The target is an AsnC family protein from Actinomycetota: MERTERHKTDALVKARRQVDAVRVAQDELEVFIARARYWGATWSEIADALGISRQSAHERYRHLRYNPADRTAWHEPPLPI

The starting antibody Fv, numbered sequentially along each chain: VH: QVQLQESGPGLVKPSETLSLTCTVSGFSSSFNNLHWVRQAPGKGLEWLGVIFISGRKYYNTPFTSRLTISVDTSKNQFSLKLSSVTAADTAVYYCARRKSHYFDHWGQGTLVTVSS VL: EIVLTQSPDFQSVTPKEKVTITCRASQSVDYKLHWYQQKPDQSPKLLIKHVSILESGIPSRFSGSGSGTDFTLTINSLEAEDAATYYCQQGFSWPITFGQGTKLEIK

Modelled complex:
């Protein structure tokens, strides 16, 4: 009972840690995609690197921008029609 | 160490233009992803708009006809103008910097009262 | 526009007790839900980013959880200094929106 509860608690703590790490990595992935675009990568090249379709890469990341001076990335809103 | 500091007049007459400046210090990066957020007395936070390094601006829908955001990089200043003000525009105005999807730096805020 | 609805609007709380504040989004915001603390006469301060990740310098009594549309901020053992207004904020879509706020007072 106590041993079982310790194992359960330990596993849940580790799972939480992994969820946090995944969220950090997804933010970093956006920086790398934006950087690749800034330096001339095509959507096909990005799609290949990500293991997704070109259409998915474009739809998901086409509004990403990059600032090389501080190495940050951000999503801009769509342009008005 | 990043610092944001708002300044401007404390009192503005109805129908006139509210004009605020945010002085940005402590980072060498360009003026990017800088936002204005306001808070009416006793009320919640309301996002107004943003400017990006590209010079592109985006305003919250209710403010598109009245709001102008600009930067003067030579003076390290980020500015807001809101035209045709009414008492409903009385608020504390914050400048803030967004990192990723959240605001990691806020100015101290400046109260603007719209009154005759 | 994504509407964030917090509950409760106001809560009077005894020190050392657990406090739970909820934030409900009108549509999914993925993991892009963040929490701010605003003490009287101060600007907002980032507490929690990406649902559950504590900002540096934030006490461990604060925690966040949830996903999609339903999110929770928990203070496990309330301190007097935690008397403040708390806001959730979504960064998933434009325009950026905040919850209406939850004010905590000490009994």

None of these binders was made or assayed, so every structure and every effect on binding is a prediction.

The first variant, heavy S29V in CDR-H1, came out ahead in the prediction. The serine had rested against target D70, whereas the valine made no lasting contact. Around it, a hydrogen bond to target N67 passed from heavy S30 to the backbone of heavy F31, and packing on target W74 passed from heavy N32 to N33. Heavy K99 gained a salt bridge with target D70, and light H50 lost a backbone hydrogen bond to target R23. The benefit was probably indirect, through a resettled loop. This variant became the parent, the design on which further swaps were made.

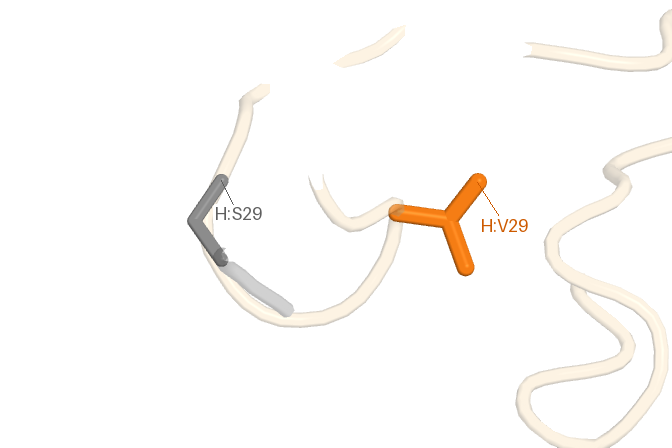
Heavy S29V, with the old binder laid onto the new pose, the old side chain gray and the new one orange; target residues, blue in close-ups, are too distant to appear here. These views use one predicted model apiece and draw its polar contacts as dashes; the discussion ignores those that don't recur across predictions.

With heavy F52N + light Y31R, predicted affinity was far lower than the parent's. Heavy F52 in CDR-H2 had lain against target W74, E76 and P77, and light Y31 in CDR-L1 against target Q26. The variant could not be placed reliably on the target. Trading aromatic rings for polar groups plausibly removed useful packing, but neither swap could be blamed alone.

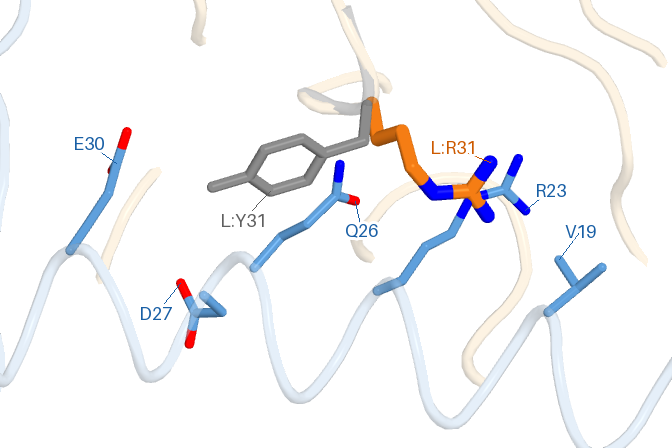
Light Y31R, laid onto the parent's pose, with target V19, R23, Q26, D27 and E30.

Heavy N33I was predicted to be strongly deleterious. The parent's asparagine, in CDR-H1, packed on target W74, and with isoleucine no trustworthy binding mode emerged. A hydrophobic residue might seem a natural partner for tryptophan, but the site may have needed the flat amide or lacked room for a β-branch.

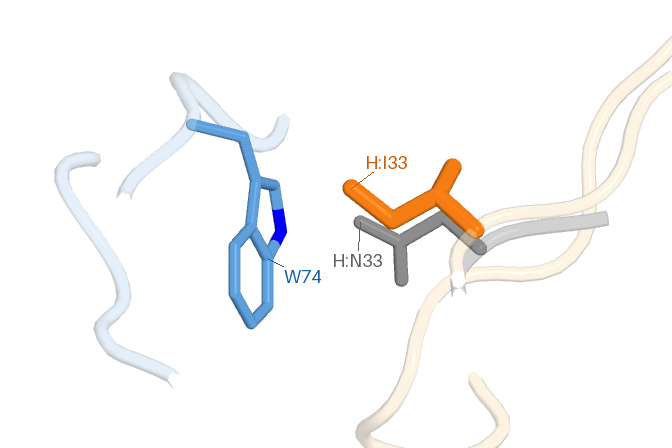
Heavy N33I beside target W74.

The calculation heavily disfavored light W94A. This CDR-L3 tryptophan had hydrogen-bonded to the backbone of target H75 and covered target E76 and P77. The alanine variant's placement was too uncertain to read, though a methyl group can supply neither the indole's donor nor its broad face.

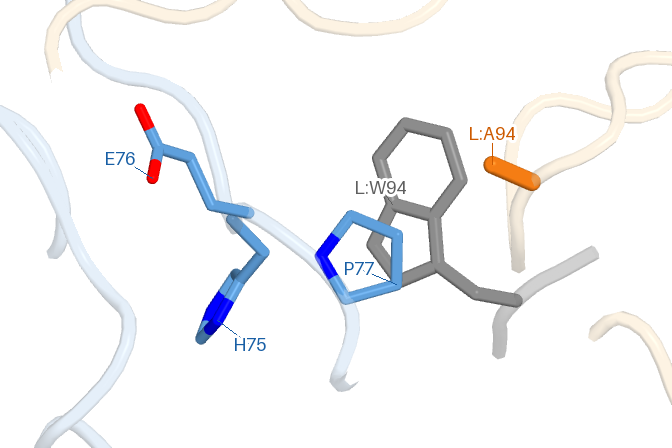
Light W94A with target H75, E76 and P77.

Heavy N33T came out far behind in the prediction. Threonine only grazed target W74, where asparagine had packed. Heavy K99 lost its salt bridge with target D70, and heavy H101 its hydrogen bond to target E30. New packing of heavy F31, R98 and K99 on target A69, W74 and T72, respectively, did not compensate. Threonine is polar but β-branched like isoleucine, which suggested a problem of shape.

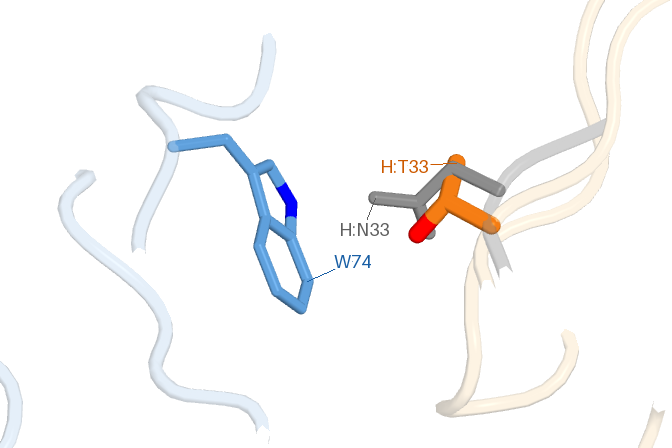
Heavy N33T next to target W74.

For heavy H101N + light I53W, predicted affinity was much lower. In CDR-H3, the histidine had hydrogen-bonded to target E30 and packed on target W74 and H75, while the asparagine merely brushed target D27. In CDR-L2, the tryptophan settled against target D20 and V24, which the isoleucine had hardly reached. Target D27 also lost its hydrogen bond from heavy S100 and its packing with light H50. The losses apparently outweighed the added surface, although the two swaps' effects could not be separated.

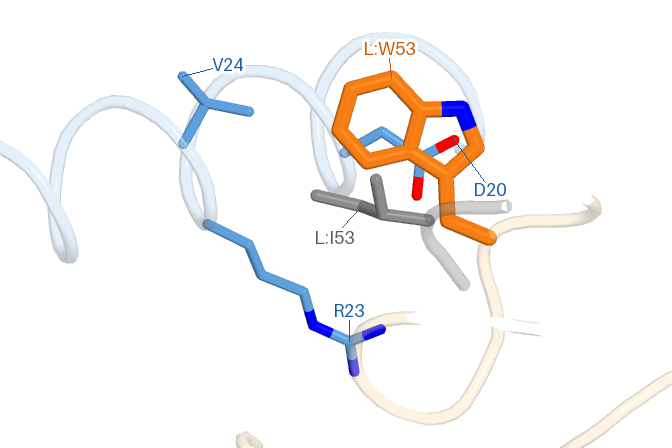
Light I53W with target D20, R23 and V24.

Heavy F52I + heavy Y58L was strongly disfavored by the calculation. Both CDR-H2 rings had packed on target P77, with heavy F52 also contacting target W74 and E76. The variant yielded no dependable model of the complex. Proline sits well against aromatic faces, so hydrophobicity alone may not have been enough here.

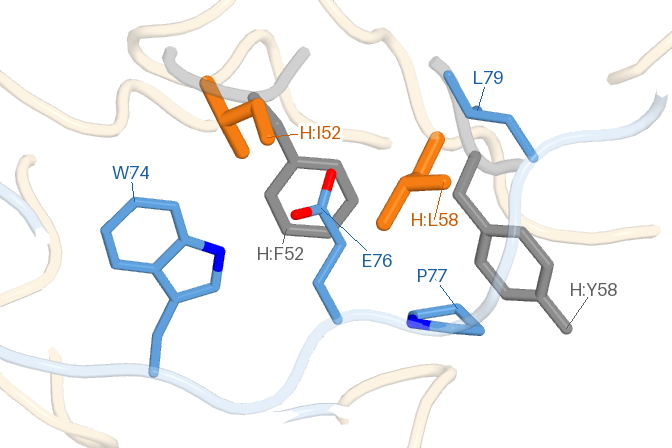
Heavy F52I + heavy Y58L with target W74, E76, P77 and L79.

Heavy S100G + light S93G was predicted to be beneficial. Heavy S100 in CDR-H3 gave up its hydrogen bond to target D27, and the glycine only skimmed target A73 and W74. Its neighbor, heavy H101, lost its hold on target E30, W74 and H75. Light position 93, in CDR-L3, had no stable contact before or after. The contacts therefore did not explain the gain, though glycine may have relaxed a loop backbone. Both swaps were carried into the new parent.

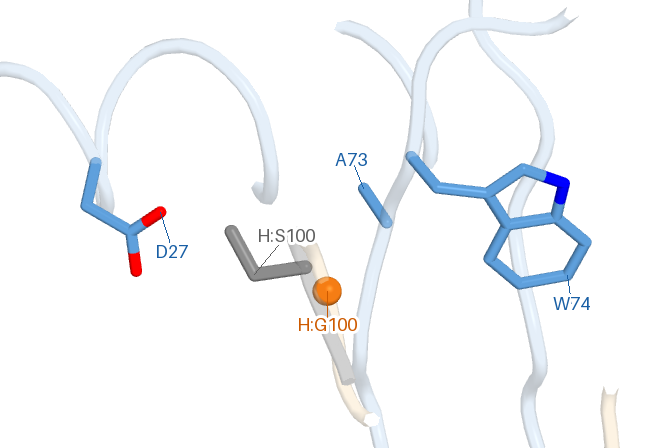
Heavy S100G with target D27, A73 and W74.

On this parent, heavy N33I fell far behind in the prediction. This time the isoleucine could be seen packing on target W74, as the asparagine did, so the contacts gave no reason for the drop. The result was still consistent with a site that tolerates β-branching poorly.

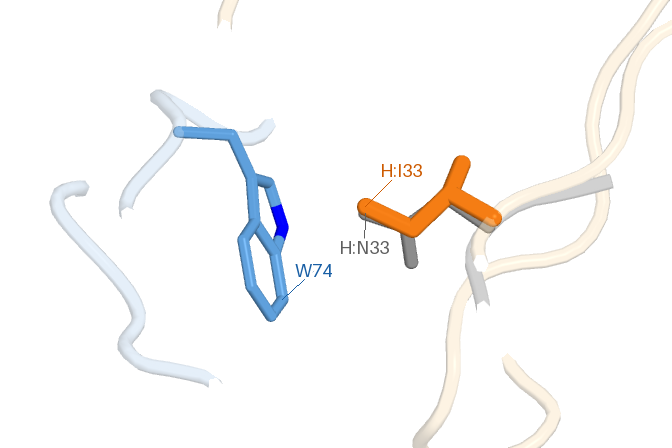
Heavy N33I and target W74.

With heavy R56Y + light Y31N, predicted affinity was far lower. The CDR-H2 arginine had formed a salt bridge with target E76, hydrogen-bonded to the backbone of target P77 and P78, and lain along target P77 and L79. Tyrosine kept only the packing on L79. Light Y31 had spread across R23, Q26 and D27 of the target helix, whereas the asparagine just hydrogen-bonded to D27, as light H50 now did too. Either the lost arginine network or the lost helix packing could have been costly.

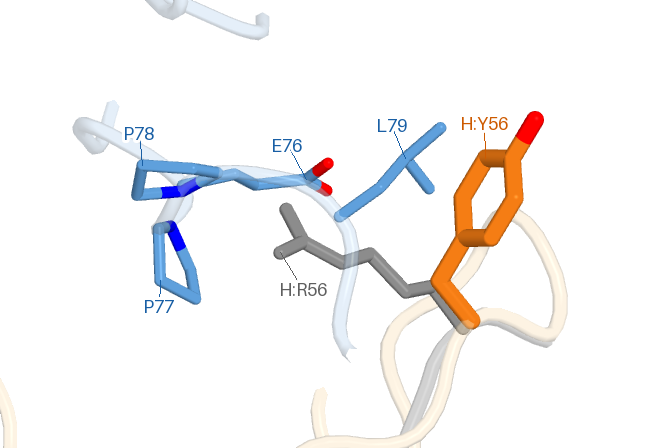
Heavy R56Y with target E76, P77, P78 and L79.

Heavy N32H + heavy Y58L was disfavored by the calculation. The CDR-H1 histidine packed on target D70, which the asparagine had scarcely met, and the leucine still contacted target P77 as the tyrosine had. However, heavy F52 came away from target P77, and light W94 from target E76. The aromatic cluster seemed to have loosened, though either swap might have caused that.

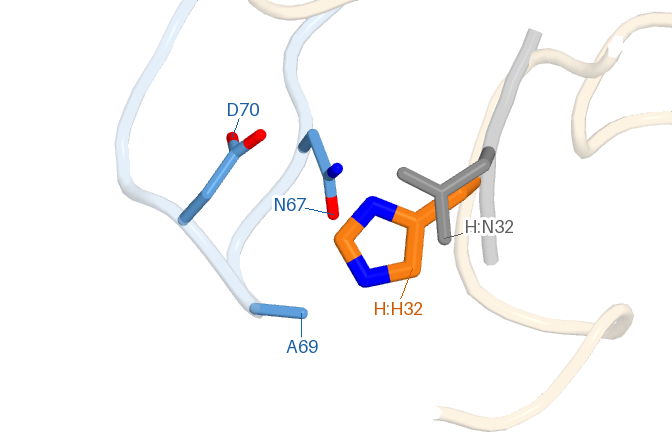
Heavy N32H with target N67, A69 and D70.

Light I53L was predicted to be roughly neutral, and the parent was kept. Leucine packed on target D20 and V24, where isoleucine had made only glancing contact. A closer fit to this part of the helix apparently counted for little.

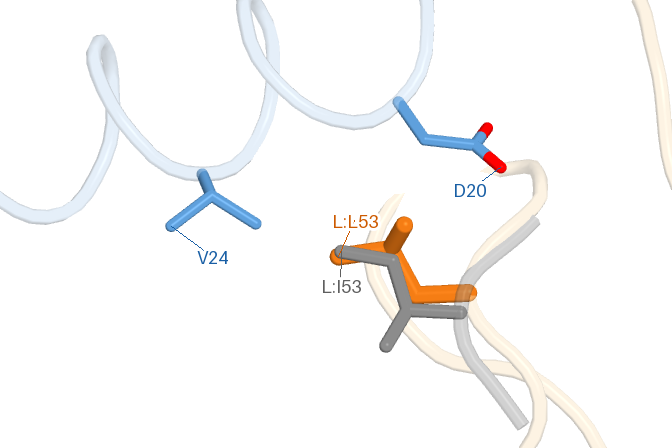
Light I53L beside target D20 and V24.

Light H50Y + light W94N was predicted to be highly deleterious. In CDR-L2, the tyrosine kept the histidine's packing on target D27 and added a hydrogen bond to it. The asparagine preserved the tryptophan's bond to the backbone of target H75 and its contact with target P77, but no longer covered target E76. Together with the alanine result, this suggested that the indole's broad surface mattered beyond its hydrogen bond, although the tyrosine may have shared the cost.

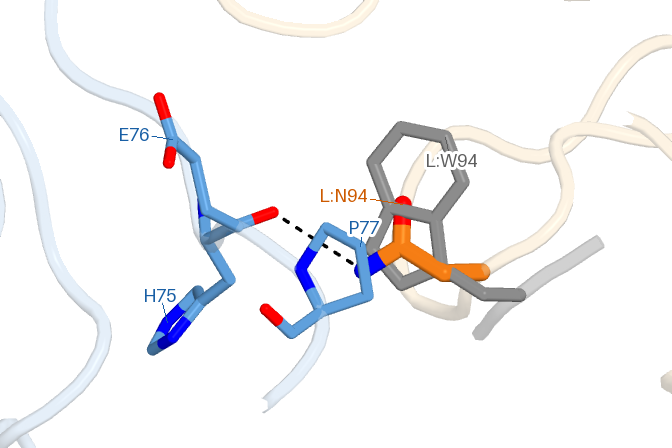
Light W94N with target H75, E76 and P77.

The reversion heavy G100S came out about level with the parent in the prediction, so the glycine stayed. Serine recovered the hydrogen bond to target D27 in place of glycine's faint contact with target A73 and W74. Since light G93 was still present, the earlier gain probably owed more to light S93G, perhaps through the loop carrying light W94.

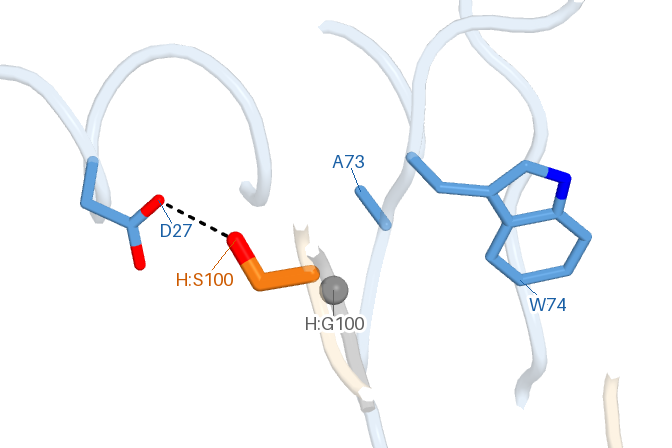
Heavy G100S with target D27, A73 and W74.

For heavy R56L, predicted affinity was lower than the parent's. Leucine packed on target E76 and L79 but could form neither the arginine's salt bridge nor its hydrogen bonds to the backbone of target P77 and P78. Heavy S54 picked up a hydrogen bond to target E76, apparently too little to replace them. The site seemed to need the arginine's charge and donors as well as its bulk.

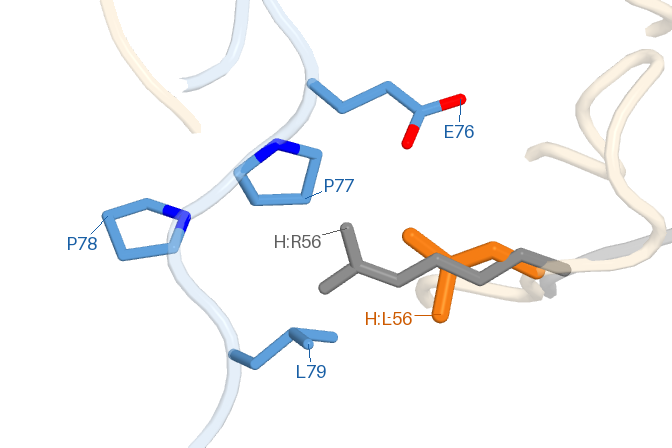
Heavy R56L with target E76, P77, P78 and L79.

The best design overall carried heavy S29V + heavy S100G + light S93G. It came out far ahead of the starting Fv in the prediction, and its interface was modelled with moderate confidence.

Its sequences were: VH: QVQLQESGPGLVKPSETLSLTCTVSGFSVSFNNLHWVRQAPGKGLEWLGVIFISGRKYYNTPFTSRLTISVDTSKNQFSLKLSSVTAADTAVYYCARRKGHYFDHWGQGTLVTVSS VL: EIVLTQSPDFQSVTPKEKVTITCRASQSVDYKLHWYQQKPDQSPKLLIKHVSILESGIPSRFSGSGSGTDFTLTINSLEAEDAATYYCQQGFGWPITFGQGTKLEIK

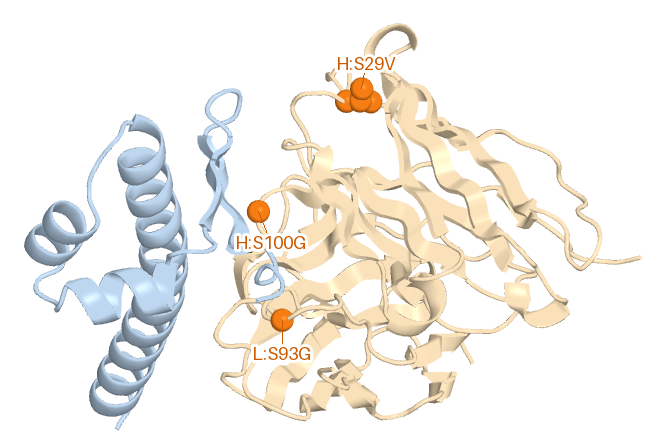
The whole final complex, with the target pale blue, the binder pale orange and the side chains that differ from the start as orange spheres.

The predictions favored a binder built around the target's stretch from W74 to L79. They preferred arginine at heavy 56, to pair with target E76 and bond to the proline backbones, and tryptophan at light 94, to cover target E76 and P77. Against target W74, asparagine at heavy 33 fared much better than either β-branched replacement. Aromatic rings also appeared to be preferred at heavy 52 and 58, around target P77, and at light 31, on the target helix, though these were only changed in paired swaps. The computed gains came from loop positions with little direct contact, namely valine at heavy 29 and probably glycine at light 93. Heavy 100 accepted serine or glycine, and light 53 isoleucine or leucine. The predictions argued against shrinking the aromatic cluster, removing the arginine, or counting on an extra contact with the helix to make up for such losses.